Side-chain variants of a minibinder against interleukin-27 subunit beta

The binder covered a surface of interleukin-27 subunit beta built almost entirely from loops, where exposed phenylalanine, isoleucine and proline side chains lay among aspartates, other polar residues and accessible backbone. The binder itself was a helical protein of 92 residues. All structures and outcomes here came from computation, and none was measured in an experiment.

Target sequence: MSQRFLLSLALWASCSHGNAGTAALSQSRVRCRASRYPVAVDCSWTPLRAPNATSFIATYRLGVAAQQQSLPCLQPTPQATQCTIPDVHLFSTVPYVLNVTAVHPGGASSSLLAFVAERIIKPDPPERVRLRAAGQQLQVLWHPPASWPFPDIFSLKYRVRYRRHGASHFRQVGPIEATTFTLRTTKPHAKYCVQVSAQDLTDYGKPSDWSLPGQAEALKRD

Starting binder sequence: GFEKNMKEFKEKHEKMVERLLEKAKEKGLDEDDVYEIADKKYNRVVKQAESAKSEEEQDEFFKIAKSEKFQNALFMYILRLVLLKYAKKKAQ

Folding the sequences together gives this model.
């Protein structure tokens, strides 16, 4: 083993033992999503047992090279548990490395997340899911997620899941590009739980979480 | 105004289509698919601009649409759609 390697291990072990006499910071669970494609990457974390007066320093670099310059992940305040990477290269094969450092009077600790931007494309769920009954038809209508700025340019596809009240499992339809779907009911007054998910039309990343269940729309006489 | 912004966006779009056609030749893709998909996206950008509620909102949209970031994203998106269409043709 080279002398450089042994010195690096000794310094690392020293830093670890140096923390033995102080309260350890809570580890933060860090997540990033490209939910405002193609504008930015948004990251957030949930601090576990963060001490009073904890603040966060969020930085990122593009690539793993030791000499890469870190840039700020933009936080609204030092205490915020979220940040934004504004200038995203979505088709780079070089990973981003985000570092979130929690700082408080008793010490500091870091969490790292590496990701490739196009693999973390994930829209927010569709919004304003509405149900409109017409005879033995149930029309489902929704809007694209508001956070996705140009859904007609950077298109989404949708999946709809539904189940009758009391049923044990969902049926699923899609993917479809339309923002409406009509299902035929077997009973005119059956209640349904209906939810919708959005995904990038070109299959990058992951589908959104399922929407809030659809809301029945007030009926108007025609 | 709107006409000046559209002229500038159209010029950027025409350059984008030239780049897409070069990539299509390089990859053996159908040039007609490039024209079709690029034209659809061009028309969607026009509709977005026309939907603006004020001249200020429309100018802000054009600033975004003409930006290098938006243009590069749109280029890659159109290329992906052309590649997906090509892949569907080969699977048949």
């Amino acid at each position: 083993m080279s002398q450089r390697f042994l010195l690096s291990l000794a310094l690392w072990a020293s830093c670890s033992h140096g923390n033995a006499g102080t309260a350890a910071l809570s580890q933060s669970r860090v997540r990033c999503r490209a939910s405002r494609y193609p504008v930015a990457v948004d990251c957030s974390w949930t601090p576990l047992r963060a001490p009073n007066a904890t603040s966060f320093i969020a930085t990122y670099r593009l690539g793993v090279a030791a000499q890469q310059q870190s840039l700020p992940c933009l936080q609204p305040t030092p205490q915020a548990t979220q940040c934004t990477i504004p200038d995203v290269h979505l088709f780079s094969t070089v990973p981003y490395v985000l570092n979130v450092t929690a700082v408080h009077p008793g010490g500091a600790s870091s969490s790292l997340l590496a990701f490739v931007a196009e693999r973390i494309i994930k829209p927010d769920p569709p919004e304003r899911v509405r149900l409109r009954a017409a005879g033995q038809q149930l029309q489902v209508l929704w809007h694209p997620p508001a956070s996705w700025p140009f859904p007609d340019i950077f298109s989404l596809k949708y999946r709809v899941r539904y189940r009758r009240h009391g049923a044990s499992h969902f049926r699923q339809v899609g993917p479809i590009e339309a923002t409406t779907f009509t299902l035929r009911t077997t009973k005119p007054h059956a209640k349904y739980c209906v939810q919708v998910s959005a995904q990038d039309l070109t299959d990058y990343g992951k589908p959104s979480d399922w929407s809030l269940p659809g809301q029945a729309e007030a009926l108007k006489r025609d | 105004g709107f006409e000046k912004n559209m002229k500038e966006f159209k010029e950027k779009h025409e350059k984008m289509v030239e780049r897409l056609l070069e990539k299509a030749k390089e990859k053996g893709l159908d040039e007609d698919d490039v024209y079709e998909i690029a034209d659809k996206k061009y028309n969607r950008v026009v509709k977005q601009a026309e939907s603006a509620k004020s001249e200020e909102e429309q100018d802000e949209f054009f600033k975004i649409a003409k930006s290098e970031k938006f243009q590069n994203a749109l280029f890659m998106y159109i290329l992906r759609l052309v590649l997906l269409k090509y892949a569907k043709k080969k699977a048949q």

In the starting model, binder helices 2, 3 and 4 gathered around the target loop running from Phe150 to Ser155. Helix 4 also reached the target loops carrying Pro38, Phe91 and Thr202. Each round made substitutions in the best design so far, called the reference, and was judged against it. The starting design was the first reference.

Round 1 made Phe70→Tyr in binder helix 4, and the modelled interaction became much weaker. Phe70 had rested against target Phe150, Ile153 and Phe154, whereas the variant could not be placed reliably on the target. Tyrosine adds only a hydroxyl, so a plausible reading is that this nonpolar site offered it neither room nor a hydrogen-bond partner.

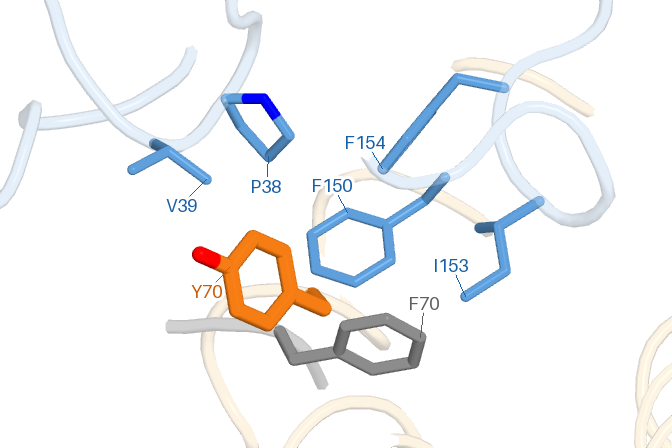
Binder Phe70→Tyr, with the old side chain in gray, the new one in orange, and target Pro38, Val39, Phe150, Ile153 and Phe154 in blue. These views use one predicted model apiece and draw its polar contacts as dashes; the text counts only contacts that most of the models share.

In round 2, Leu74→Phe, one turn along the same helix, was predicted to impair binding severely. The leucine had lain against target Phe154, and no dependable complex emerged with phenylalanine in its place. The larger, rigid ring may have been hard to accommodate among the binder side chains then surrounding it.

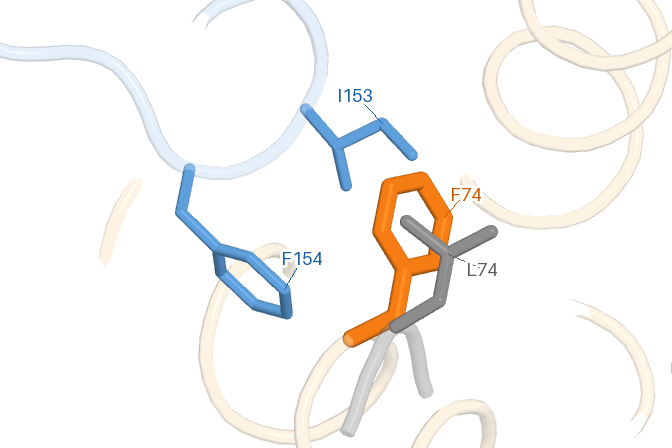
Binder Leu74→Phe beside target Ile153 and Phe154.

Round 3 tried Leu74→Met, which weakened the modelled interaction. Methionine only grazed target Phe154, where leucine had made steady contact, and binder Tyr77 lost its contact with target Tyr37. Although also hydrophobic, the flexible, unbranched chain apparently filled the space less well.

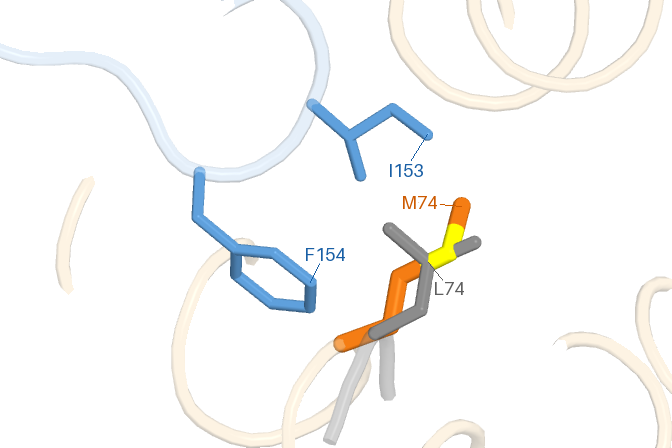
Binder Leu74→Met with target Ile153 and Phe154.

Round 4 combined Met16→Ile/Lys69→Asn and left predicted binding about the same. Binder position 16, in helix 1, made no lasting target contact with either side chain. In helix 4, Lys69 had hydrogen-bonded to the backbone of target Val39 and Pro86, while Asn69 bonded to the backbone of Asp87 and lay against Val88 and His89. Binder Phe70 and Leu84 gained contact with target Pro38 and Leu201, respectively, but binder Lys41 lost its hydrogen bonds and Tyr77 left target Tyr37. Gains and losses may have cancelled, and the pair was not kept.

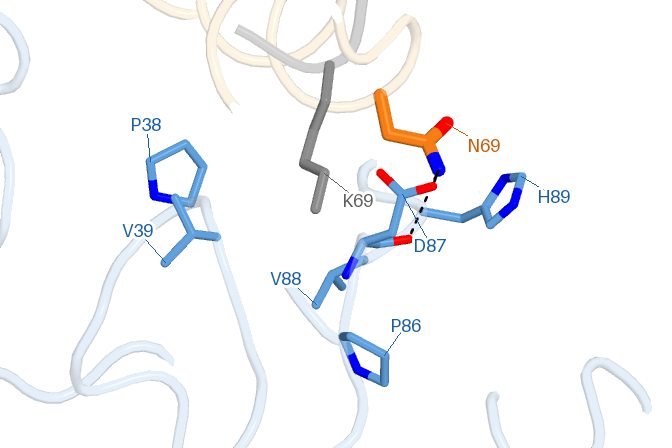
Binder Lys69→Asn near target Pro38, Val39 and Pro86 through His89.

With Leu74→Ile in round 5, the modelled interaction got weaker. Isoleucine touched target Ile153 as well as the original partner, Phe154, and binder Tyr77 reached target Asp200, while binder Lys69 lost its bond to the backbone of target Val39. These contacts did not clearly explain the decline. Isoleucine branches next to the backbone and suits helices less well than leucine, which may have contributed.

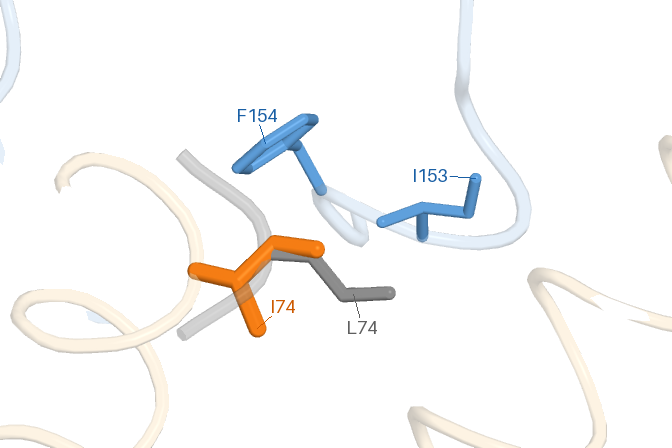
Binder Leu74→Ile alongside target Ile153 and Phe154.

Round 6 put Ile64→Pro into binder helix 3 and was predicted to impair binding greatly. Ile64 had leaned on target Phe150, and the variant had no trustworthy position on the target. Proline lacks the amide hydrogen used in helical hydrogen bonding, so it probably distorted the helix as well as removing a hydrophobic contact.

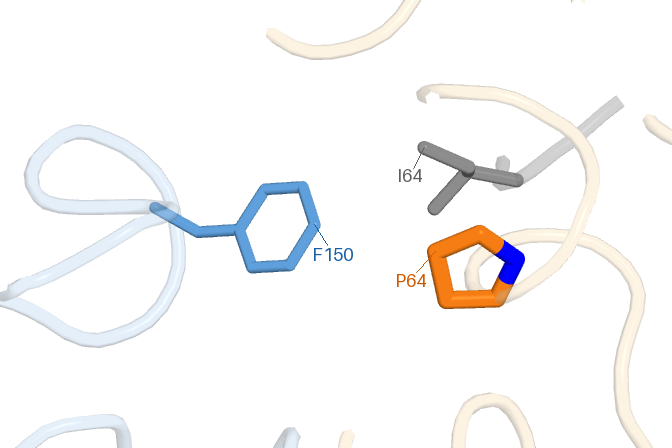
Binder Ile64→Pro with target Phe150.

Gln48→Thr, in binder helix 2, made no appreciable difference to predicted binding in round 7. Glutamine had brushed target Phe150 and Ile153, and threonine brushed Asp152 and Ile153. One marginal set of contacts seemed as good as the other, and the reference stayed.

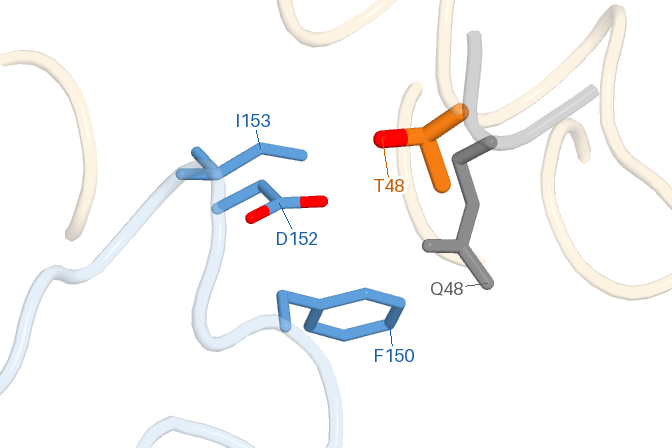
Binder Gln48→Thr near target Phe150, Asp152 and Ile153.

Round 8 reversed a charge in helix 3 with Lys63→Glu, and the modelled interaction was essentially unchanged. Neither side chain engaged the target consistently, which probably explained the tolerance. The substitution was not retained.

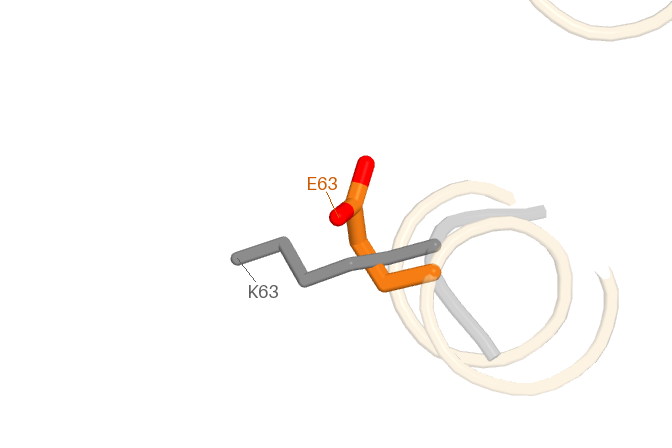
Binder Lys63→Glu, with no target residue close enough to be drawn.

In round 9, Phe61→Tyr in helix 3 made the modelled interaction far weaker. Phe61 had sat against target Phe150 and Ile153, and the tyrosine variant yielded no convincing arrangement of the complex. As at binder position 70, the likely difficulty was a polar hydroxyl forced among nonpolar side chains.

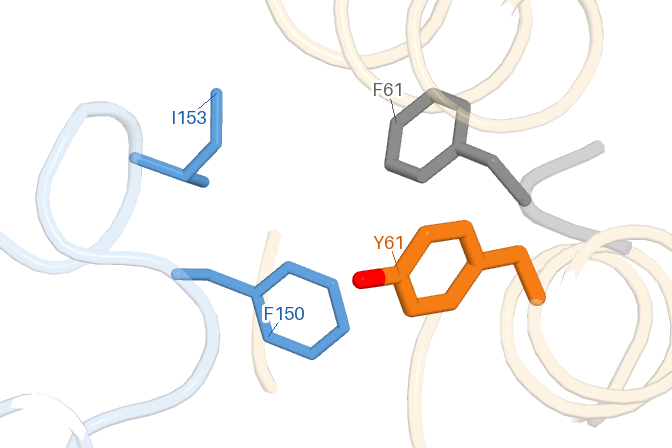
Binder Phe61→Tyr beside target Phe150 and Ile153.

Round 10 paired Lys41→Leu/Phe70→Leu, which was predicted to impair binding sharply. From helix 2, Lys41 had lain along target Ile153 and hydrogen-bonded to its backbone and to Ser155. A leucine side chain cannot form those bonds, and at position 70 it offers less surface than phenylalanine to the target's hydrophobic loop. The variant's placement was too uncertain for contacts to be read, and the loss could not be assigned to either substitution.

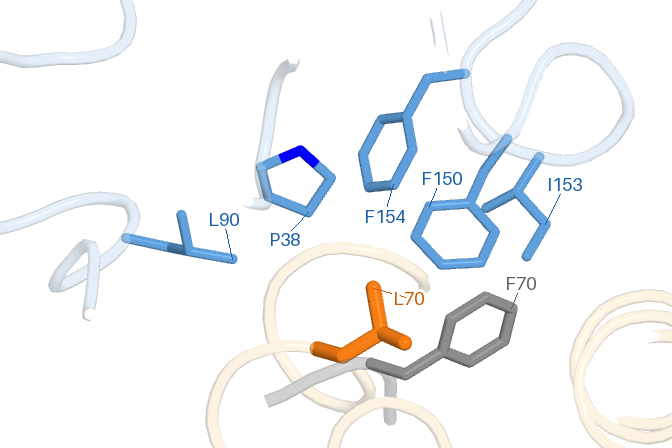
Binder Phe70→Leu among target Pro38, Leu90, Phe150, Ile153 and Phe154.

Round 11 made Lys69→Asn alone, and it was predicted to improve binding. The residue's hydrogen bonds moved from the backbone of target Val39 and Pro86 to that of Pro38 and Val88, although binder Tyr77 lost contact with target Tyr37. A short amide can both donate and accept hydrogen bonds, which may suit exposed loop backbone better than a long, mobile lysine. Comparison with round 4 suggested that Met16→Ile had offset this benefit indirectly. The Asn69 variant became the reference.

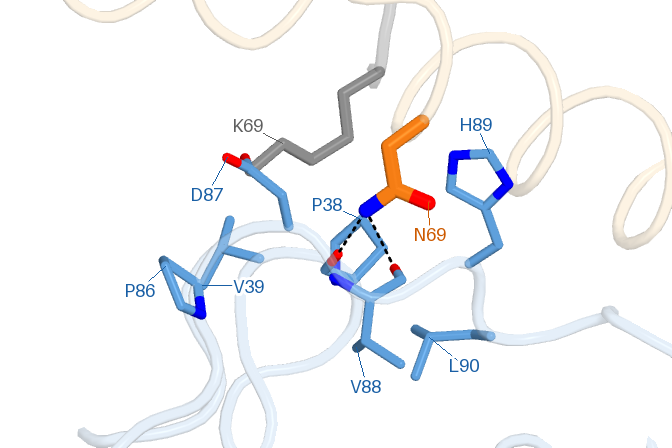
Binder Lys69→Asn with target Pro38, Val39 and Pro86 through Leu90.

After Gln48→Ile/Phe61→Ile in round 12, the modelled interaction was much weaker. Binder position 48 shifted from target Phe150 to Ile153, and Ile61 kept neither of the contacts that Phe61 had made with those residues. Binder Lys41 gained a hydrogen bond to the backbone of target Asp152, and binder Arg44 formed a salt bridge with its side chain, but these did not compensate. Uncovering target Phe150 was a plausible cause, though neither substitution was tested alone.

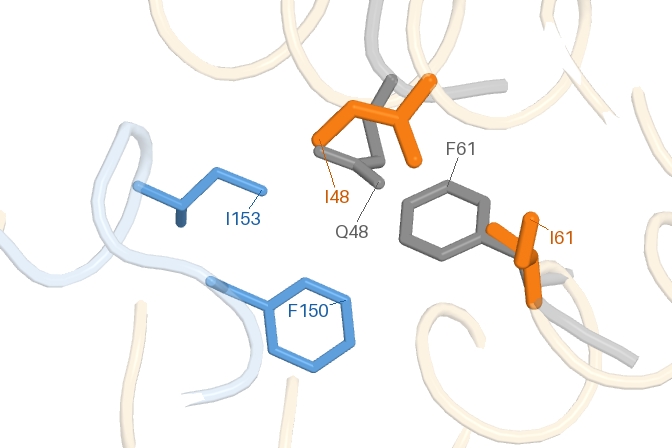
Binder Gln48→Ile/Phe61→Ile next to target Phe150 and Ile153.

Round 13 introduced Lys41→Gln/Leu84→Met, and the modelled interaction grew stronger. Gln41 preserved the hydrogen bond to the backbone of target Ile153 but gave up lysine's packing there and its bond to Ser155, which binder Arg44 took over. Met84, in helix 4, met target Thr202 as leucine had, and binder Tyr77 no longer pressed against target Ser155. The gain could have come from the redistributed hydrogen bonds, the fit of methionine, or both. The two substitutions were carried forward together.

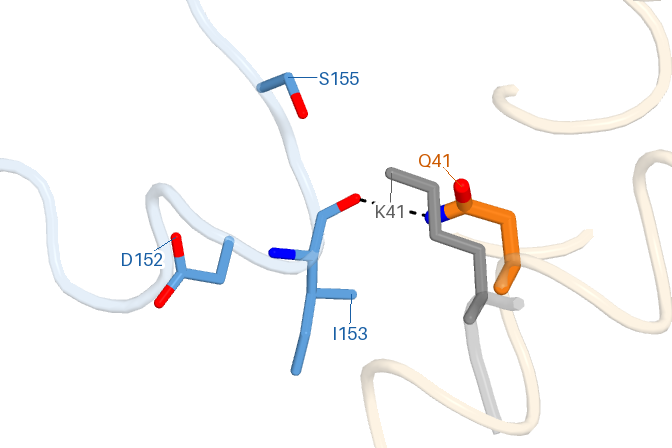
Binder Lys41→Gln near target Asp152, Ile153 and Ser155.

In round 14, Leu83→Glu in helix 4 was predicted to improve binding. Neither residue had a steady target partner, but binder Asn69 now lay against target His89 and hydrogen-bonded to it. The effect seemed indirect, and the contacts did not show how it arose. Glutamate may simply be more comfortable than leucine if this position faces solvent. Glu83 joined the reference.

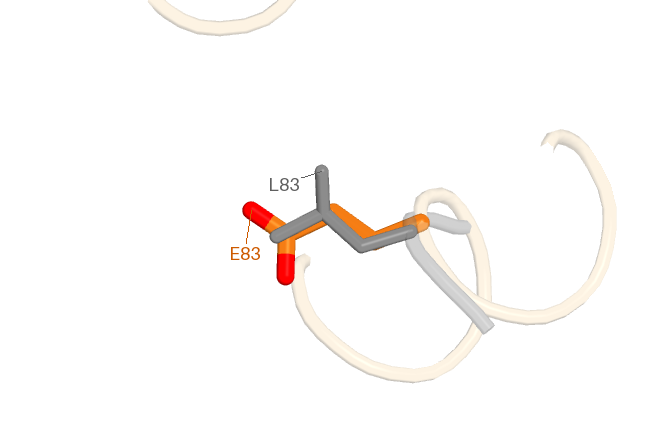
Binder Leu83→Glu, with no target residue near enough to appear.

Round 15 tested Leu74→Phe/Tyr77→His, and predicted binding held roughly level. Phe74 touched target Ile153 in addition to Phe154. His77 kept tyrosine's contacts with target Phe154 and Thr202, while its backbone hydrogen-bond partner changed from Ser155 to Ile153. Binder Ala73 gained contact with target Tyr37, and binder Asn69 lost part of its hold on target Asp87 and His89. The smaller histidine may have made room for the phenylalanine that fared so poorly in round 2, although the reference had also changed since then. The pair was not adopted.

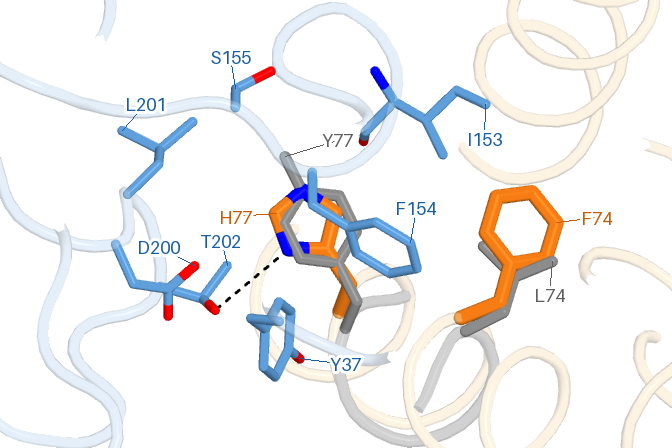
Binder Leu74→Phe/Tyr77→His with target Tyr37, Ile153 through Ser155, and Asp200 through Thr202.

Arg80→Val/Leu81→Ala shortened two helix 4 side chains in round 16 and weakened the modelled interaction. Val80 still touched target Thr202 and Tyr204 but lacked arginine's hydrogen bond to the Thr202 backbone. Ala81 fell short of target Leu201 and Thr202, which leucine had reached. Binder Asn69 also lost its contacts with target Asp87, while binder Ala73 met target Tyr37. Side-chain reach appeared to matter here, though the two substitutions could not be separated.

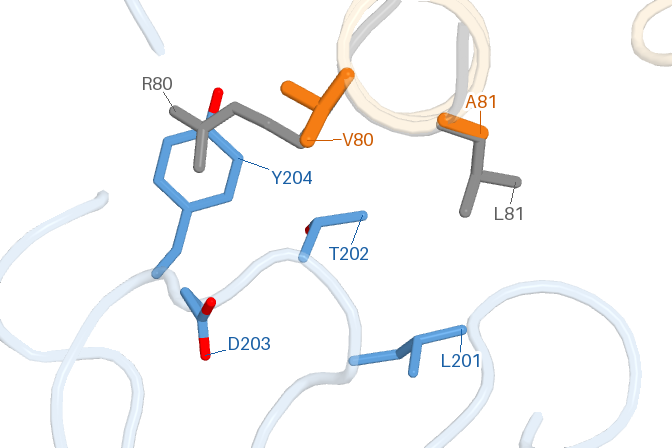
Binder Arg80→Val/Leu81→Ala beside target Leu201, Thr202, Asp203 and Tyr204.

Round 17 made Asn69→Val, which was predicted to impair binding. In the reference, Asn69 nestled against target Asp87, Val88 and His89, hydrogen-bonding to the backbone of Asp87 and Val88 and to the side chains of Asp87 and His89. Valine merely touched Asp87, and binder Gln48 lost contact with target Phe150. Since the two residues are similar in size, the missing amide was the likeliest explanation.

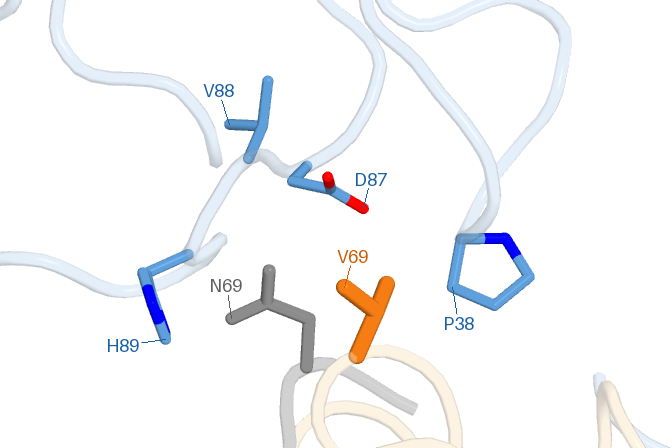
Binder Asn69→Val with target Pro38, Asp87, Val88 and His89.

The best design overall was the reference established in round 14, carrying Lys41→Gln/Lys69→Asn/Leu83→Glu/Leu84→Met. Its modelled interaction was far stronger than that of the starting design, and its interface was predicted with confidence.

Final binder sequence: GFEKNMKEFKEKHEKMVERLLEKAKEKGLDEDDVYEIADKQYNRVVKQAESAKSEEEQDEFFKIAKSENFQNALFMYILRLVEMKYAKKKAQ

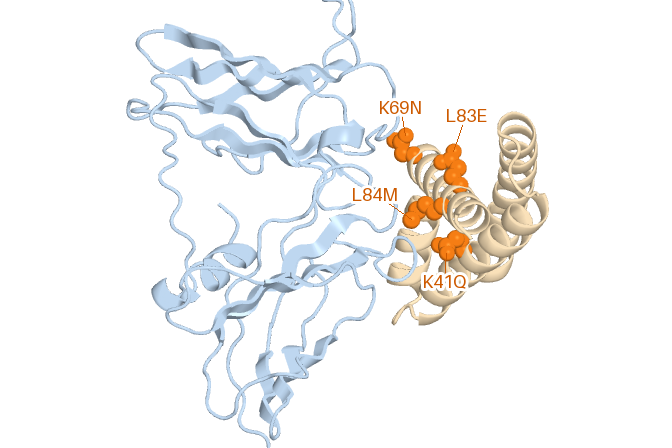
The whole final complex, with the target in pale blue, the binder in pale orange and the side chains that differ from the start as orange spheres.

Taken together, the predictions favored a closely fitted nonpolar surface around target Phe150, Ile153 and Phe154. Binder Phe61, Ile64, Phe70 and Leu74 supplied it, alongside Val45 and Ala73, which were never varied. Phenylalanine was preferred at positions 61 and 70, and leucine outperformed every single substitution tried at 74. Around that core, the predictions favored polar side chains able to bond to target backbone: asparagine at binder position 69 for the Asp87 loop, and hydrogen-bond donors at 41, 77 and 80, with a ring at 77. The target's Thr202 loop was best covered by long side chains, namely binder Arg80, Leu81 and Met84, the last tested only together with Gln41. Away from the contacts, glutamate was preferred to leucine at binder position 83. The predictions argued against a ring hydroxyl at 61 or 70, proline at 64, valine at 69, enlarging 74 on its own, and shortening 80 and 81 together.